Editing a nanobody against bacterial HPr

Our target is a bacterial HPr family phosphocarrier protein, with this sequence: MPRARVTIQRGAGLHARPAAEFVKLANRFTASTKVRLNGRQADAKSILGILGLGANGGAEVELEVEGEDAEPALAALRDFLETPTE

Our starting binder is a nanobody, numbered sequentially along its chain: EVQLQASGGGLVQAGGSLRLSCAASGRTFSIYRMAWFRQAPGKEREFVTAIMTVVGLKSYTDSVKGRFTISRDNAKNTVYLEMNSLKPEDTAVYYCATPDPTKAGGRRSPEGYAYWGQGTQVTVSS

Structure prediction before any mutation:
């Protein structure tokens, strides 16, 4: 079961538009993804869940991915979170 | 298991334009980022631009900003590089590449990419 700790390099974290983009990316895959932060967790495919995490830039989250396409899903989600933005 | 085909190169005079294409086939569902690199004779392969194919986020090396535009057509599994205001120093073989989702690697270094197209030659004459 692929897992990774990821430091969010996007300045806006997972708020508003970055959250919507993250959820859209997660929905590209059949795998399920849990995102954990400070004892809270959310389904990566749930916009309300992701917004509710309150993840800021610089936060460290844990991704746990399960499913047939879990490897490409984890890679894509990690890449998204680690790609710096202006 | 991913095959990439780059095309669209040619000979052009300085100030001219070219449009490159990179078509993907095989396990295309695993593609989340595509990049263009270039290699001039006697030099190392260098990063030019990349696009995160699902969300459309783009990045460019400084020397091409404002002149090159990367875009995608996900229905065709194809990425384009529109090159304008070409300079002789843009002369190189241009390669498209995509990472292996199971391996960590840098986004702007060739070592972060596992699947490569055969290059397409771009020659800019003065």

Nothing here is measured: every structure and every effect on binding is a model's prediction.

The first trial changes the binder's phenylalanine 29 to serine, tyrosine 32 to leucine, serine 109 to asparagine and alanine 114 to glutamate. Predicted binding is greatly reduced. In CDR1, Tyr32 originally rests against the target's Ala75, Ala76 and Asp79, and Phe29 grazes target Pro72; the other two, in CDR3, make no lasting contact. The variant cannot be placed reliably. Losing aromatic bulk may matter, but we cannot separate the edits.

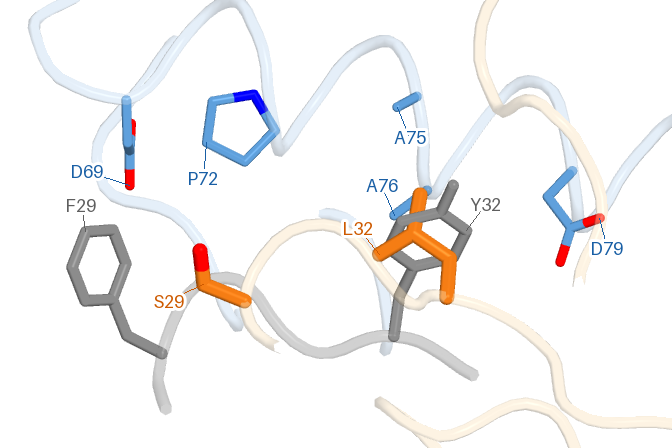
Binder tyrosine 32 to leucine and phenylalanine 29 to serine near target Pro72, Ala75, Ala76 and Asp79, with old side chains gray, new ones orange and target residues blue. Here and below, any dashes link polar atoms that lie close in one sampled model; only those that persist from model to model count as bonds in the text.

Next we take phenylalanine 29 to isoleucine, arginine 33 to isoleucine, proline 101 to leucine and arginine 107 to lysine. The modelled interface deteriorates sharply. In the parent sequence, our best design so far, Arg33 forms a salt bridge with target Asp79, Pro101 touches target Pro72, and Arg107 hydrogen-bonds to the backbone of target Glu82. No dependable pose emerges, and since isoleucine cannot pair with a carboxylate, the lost bridge is one suspect.

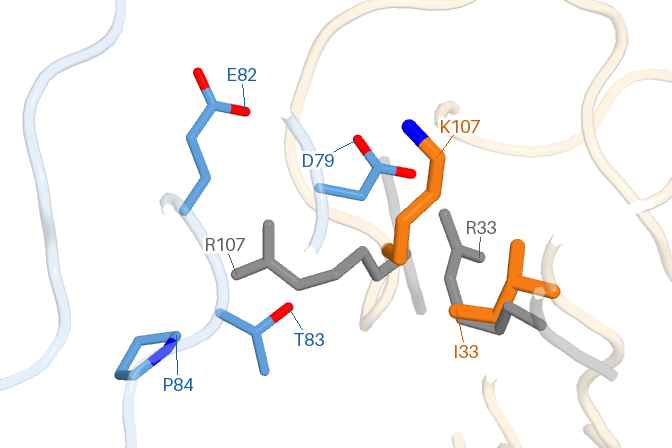
Binder arginine 107 to lysine and arginine 33 to isoleucine, near target Asp79, Glu82 and Thr83.

Arginine 107 to proline, alone, is expected to reduce affinity. This CDR3 arginine lies against target Asp79 and Thr83 while bonding to Glu82. Proline has no charge, little reach and no backbone hydrogen to donate, which may explain why the pose becomes uncertain.

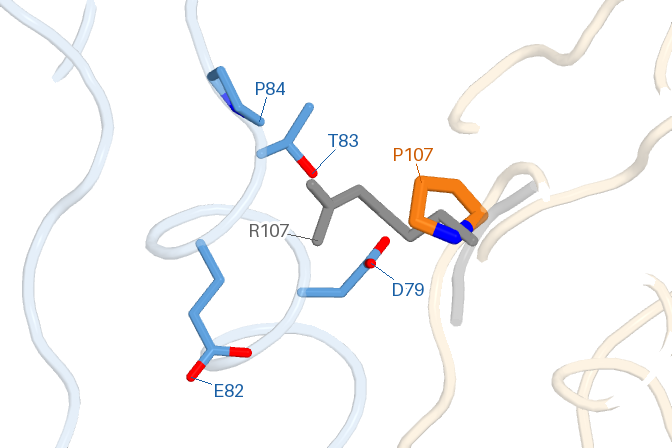
Binder arginine 107 to proline, near target Asp79, Glu82 and Thr83.

Now come tyrosine 32 to proline, valine 55 to leucine and glycine 106 to asparagine. Predicted binding is greatly improved. In CDR2, Val55 touches only Leu25 on the target, whereas the longer leucine also reaches Lys24 and Arg28, whose hydrocarbon stems plausibly suit it. Pro32 keeps just the Asp79 contact, and Asn106 newly meets target Pro84.

The pose shifts too. The binder's Arg33 gains a hydrogen bond to target Thr83, and its Val54 gains a backbone bond to target Arg28 and contact with target Phe29. Binder Met52, Pro101 and Thr102 leave target Asp79, Pro72 and Glu71, respectively. Credit belongs to the edits together, and this becomes the parent sequence.

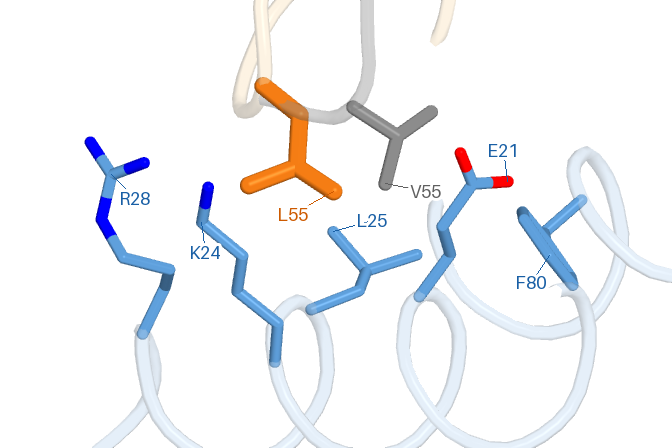
Binder valine 55 to leucine, near target Lys24, Leu25 and Arg28.

From there we try serine 30 to phenylalanine, arginine 33 to asparagine, leucine 57 to phenylalanine and glycine 105 to proline. The expected loss of affinity is large. Ser30 and Leu57 only brush the target, but Arg33 holds its Asp79 and Thr83, and the backbone of Gly105 bonds to its Glu82. The variant has no trustworthy placement, perhaps because asparagine is short and neutral, or because proline constrains the loop.

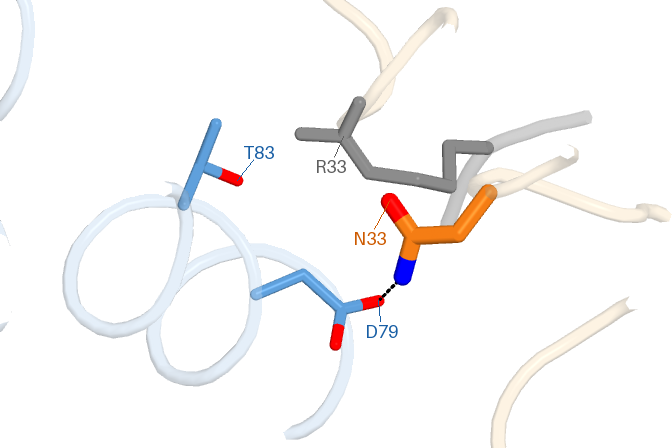
Binder arginine 33 to asparagine, near target Asp79 and Thr83.

Another trial combines valine 54 to isoleucine, leucine 55 to phenylalanine, leucine 57 to phenylalanine and glycine 105 to leucine. Predicted binding falls steeply. Val54 and Leu55 already fit against target Leu25 and its neighbors, and Gly105 bonds to target Glu82. Every replacement is larger, so crowding could explain why no convincing complex forms.

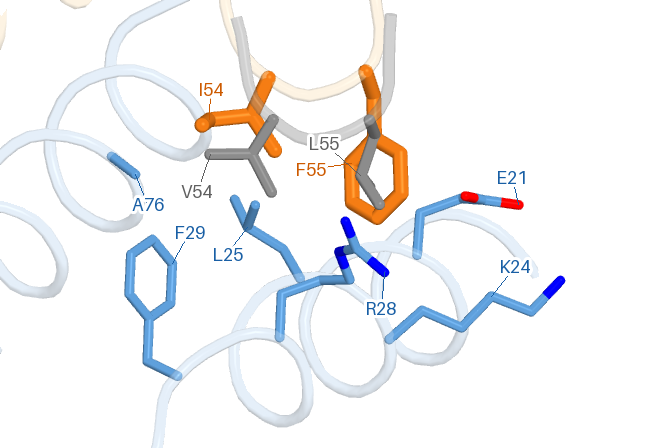
Binder leucine 55 to phenylalanine and valine 54 to isoleucine, near target Lys24, Leu25, Arg28 and Phe29.

With serine 30 to histidine, arginine 33 to phenylalanine, threonine 102 to glycine and glycine 105 to asparagine, the modelled interface deteriorates badly. Ser30 and Thr102 have only glancing contacts, so suspicion falls on the other two: phenylalanine cannot reproduce the polar bonds of Arg33, and Gly105 again acquires a side chain. The pose is too uncertain to tell us more.

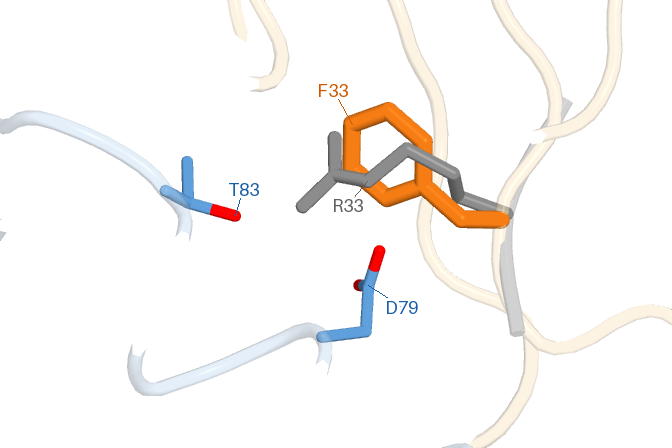
Binder arginine 33 to phenylalanine near target Asp79 and Thr83, with the variant laid onto the parent's pose.

We then change arginine 33 to proline, proline 101 to valine and arginine 107 to lysine. Predicted binding is much reduced. The binder settles differently, with Pro33 out of steady contact and Val101 only skimming target Arg78. Where Arg107 bridges to target Asp79 and Glu82, Lys107 instead meets Gln9 and Pro84. Losing the salt bridges to that acidic pair probably contributes.

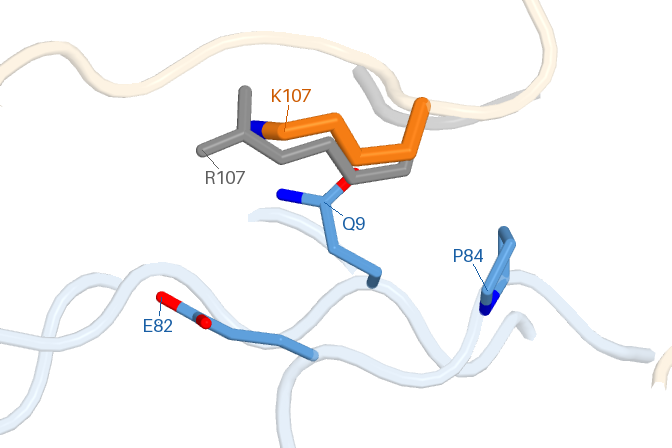
Binder arginine 107 to lysine near target Gln9, Glu82 and Pro84, with the old binder laid onto the new pose.

Alanine 104 to glycine is expected to enhance affinity. Either residue only grazes target Arg78 and Glu82, so the contacts do not explain the gain. Glycine may let CDR3 bend more comfortably. We carry this edit into the parent sequence.

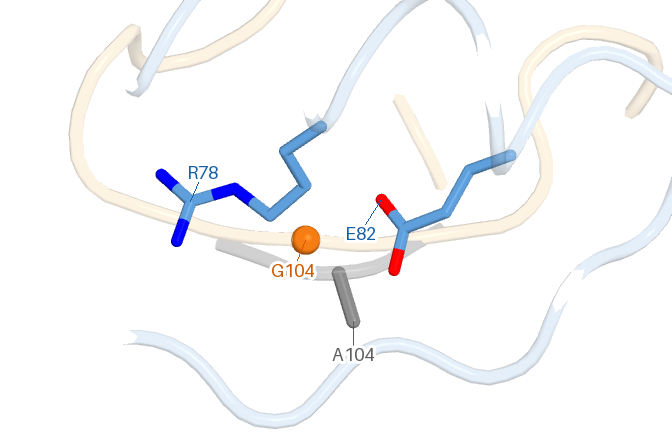
Binder alanine 104 to glycine, near target Arg78 and Glu82.

Consider proline 32 to arginine, glycine 105 to isoleucine and arginine 107 to tyrosine. The modelled interface deteriorates severely. In the parent, Pro32 touches target Asp79, Gly105 bonds to target Glu82, and Arg107 forms salt bridges with both. Tyrosine cannot supply that charge, and isoleucine may strain the loop, though without a reliable pose these remain inferences.

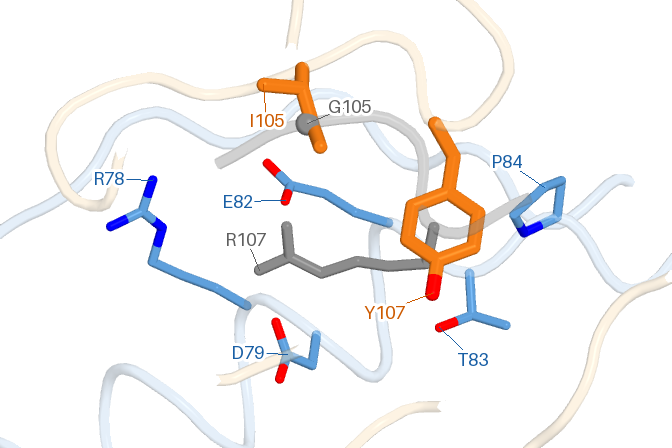
Binder arginine 107 to tyrosine and glycine 105 to isoleucine, near target Asp79, Glu82 and Thr83.

Arginine 33 to tyrosine, threonine 53 to leucine, leucine 55 to valine and threonine 102 to phenylalanine are together expected to reduce affinity greatly. Thr53 has no stable contact, and the backbone of Thr102 bonds to target Arg78. We remove the charge facing target Asp79 and shorten the side chain covering target Leu25. Either could help explain why the binder's placement becomes doubtful.

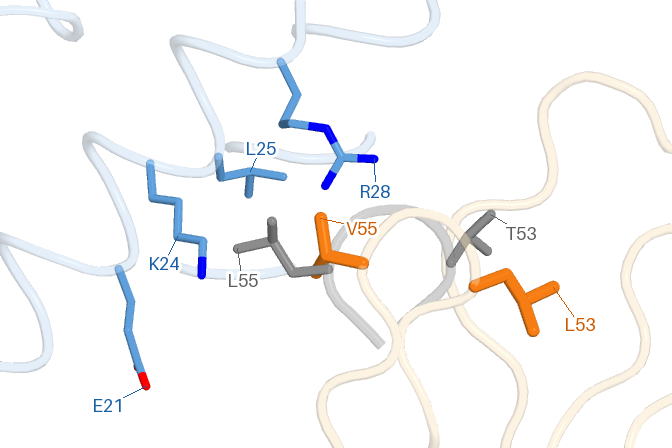
Binder leucine 55 to valine and threonine 53 to leucine near target Lys24, Leu25 and Arg28, with the variant laid onto the parent's pose.

With glycine 105 to serine alone, predicted binding is strongly reduced. The backbone bond to target Glu82 survives, but binder Ser30 loses target Pro72 and Asn106 loses target Pro84. Target Glu86 now sits near both the binder's like-charged Asp62 and its Lys65, which forms a salt bridge. Since even serine is costly, the loop may need a backbone shape that favors glycine.

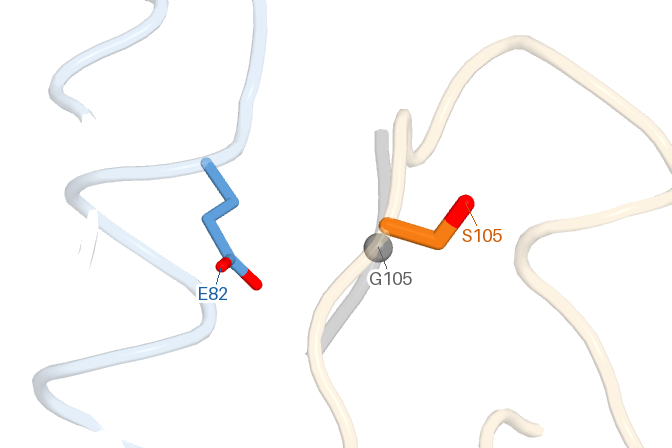
Binder glycine 105 to serine, near target Glu82.

Next are serine 30 to aspartate, threonine 102 to serine, arginine 107 to lysine and arginine 108 to asparagine. The modelled interface improves. Lys107 keeps the salt bridge and backbone pairing with target Glu82. It gives up the Asp79 bridge and Thr83 contact, but also avoids arginine's closeness to the target's positive Arg78, which may help. Ser102 still bonds to Arg78, Asn108 still touches target Pro84, and Asp30 stays on target Pro72 despite the like charge of nearby Glu71. No edit is isolated, and all four enter the parent sequence.

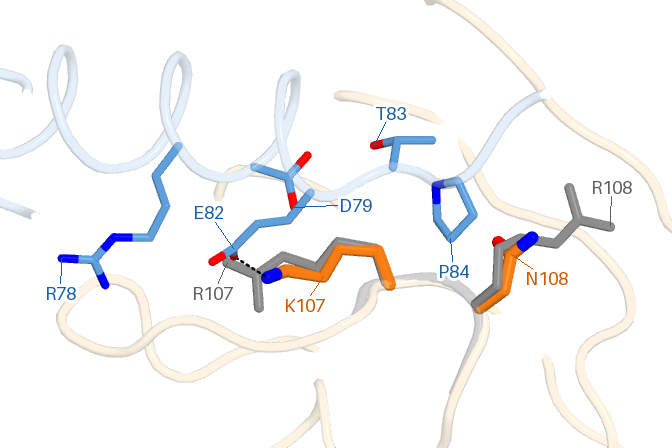
Binder arginine 107 to lysine and arginine 108 to asparagine, near target Arg78, Asp79, Glu82 and Pro84.

We now change phenylalanine 29 to leucine, aspartate 30 to leucine, arginine 33 to glutamine and asparagine 106 to lysine. Predicted binding is greatly reduced. Neither leucine keeps contact near target Pro72, and Lys106 trades target Pro84 for Gln9. Gln33 retains the hydrogen bond to target Thr83 but loses the Asp79 salt bridge. Binder Lys107 picks up a bridge to Asp79, and Pro101 a backbone bond to target Arg78, apparently without making up for the losses.

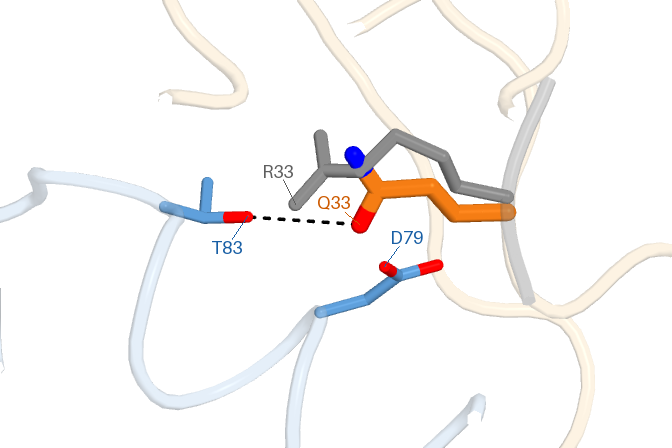
Binder arginine 33 to glutamine, near target Asp79 and Thr83.

Leucine 55 to tryptophan is expected to reduce affinity substantially. The ring touches the same target residues, Lys24, Leu25 and Arg28, but binder Leu57 loses target Phe80, while Pro32 gains target Ala75. The extra bulk may lever the neighboring part of CDR2 away.

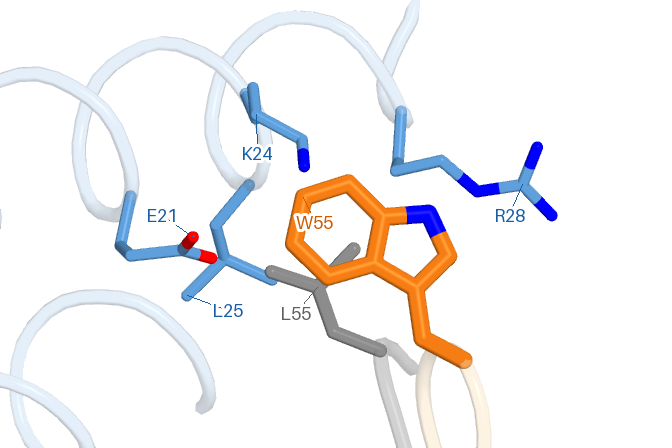
Binder leucine 55 to tryptophan, near target Lys24, Leu25 and Arg28.

For valine 54 to tyrosine, proline 101 to glutamine, glycine 104 to tyrosine and glycine 105 to lysine, the modelled interface deteriorates greatly. New contacts do appear: Tyr54 reaches target Ala76, Gln101 meets target Ala75 and Arg78, and Tyr104 lies on target Gln9 and Glu82. But Lys105 loses the backbone bond to Glu82, binder Ser102 and Lys103 lose theirs to Arg78, and Leu57 leaves target Phe80. Added contact seems a poor trade for that network.

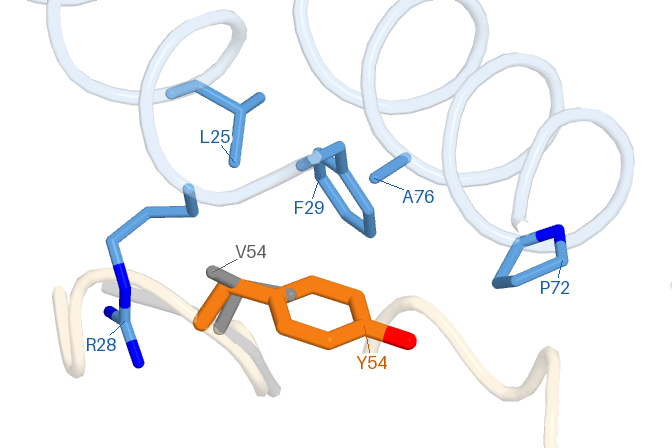
Binder valine 54 to tyrosine, near target Leu25, Arg28, Phe29 and Ala76.

Changing the binder's phenylalanine 29 to tyrosine leaves predicted binding essentially unchanged. Phenylalanine brushes target Glu71 and Pro72, and tyrosine only Pro72. The added hydroxyl seems to offer little at this rim, and the parent sequence stays.

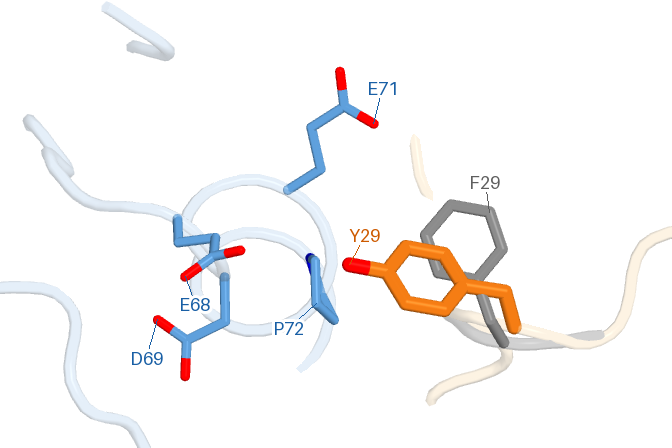
Binder phenylalanine 29 to tyrosine, near target Glu71 and Pro72.

With leucine 55 to aspartate, predicted binding drops sharply. Target Lys24 and Arg28 might seem to invite an acid, yet aspartate forms no salt bridge and hardly reaches Leu25 or Arg28. Binder Met52 and Leu57 also lose target Phe80. This patch appears to want hydrophobic cover more than an opposite charge.

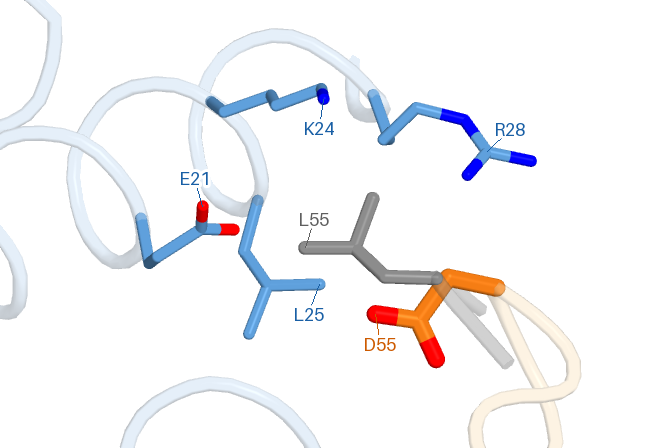
Binder leucine 55 to aspartate, near target Lys24, Leu25 and Arg28.

The best design overall carries Asp30, Pro32, Leu55, Ser102, Gly104, Asn106, Lys107 and Asn108. Its interface is modelled with confidence, and its predicted binding is greatly improved over the start. Here is its sequence: EVQLQASGGGLVQAGGSLRLSCAASGRTFDIPRMAWFRQAPGKEREFVTAIMTVLGLKSYTDSVKGRFTISRDNAKNTVYLEMNSLKPEDTAVYYCATPDPSKGGNKNSPEGYAYWGQGTQVTVSS

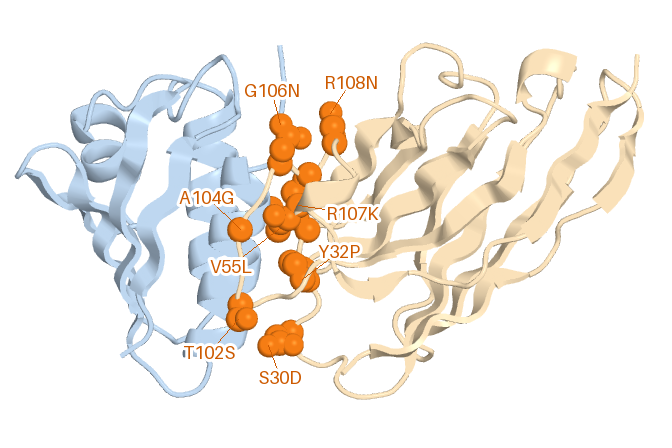
The whole final complex, with the target pale blue, the binder pale orange and side chains that differ from the start as orange spheres.

So what does this target want? The predictions favor moderately sized hydrophobic side chains in CDR2: Val54 and Leu55 over the target patch around Leu25 and Arg28, with Met52 and Leu57 against target Phe80. At binder position 55, they favor leucine over both bulky tryptophan and charged aspartate.

Facing target Asp79 and Glu82, they favor positive charge: arginine at binder position 33, though it is only ever replaced alongside other edits, and lysine or arginine at 107. They also favor glycines at 104 and 105, in a CDR3 whose backbone bonds to target Arg78 and Glu82 while Asn106 and Asn108 rest on target Pro84. For predicted affinity, avoid stripping those charges, adding a side chain at 105, or adding bulk that displaces these backbone bonds.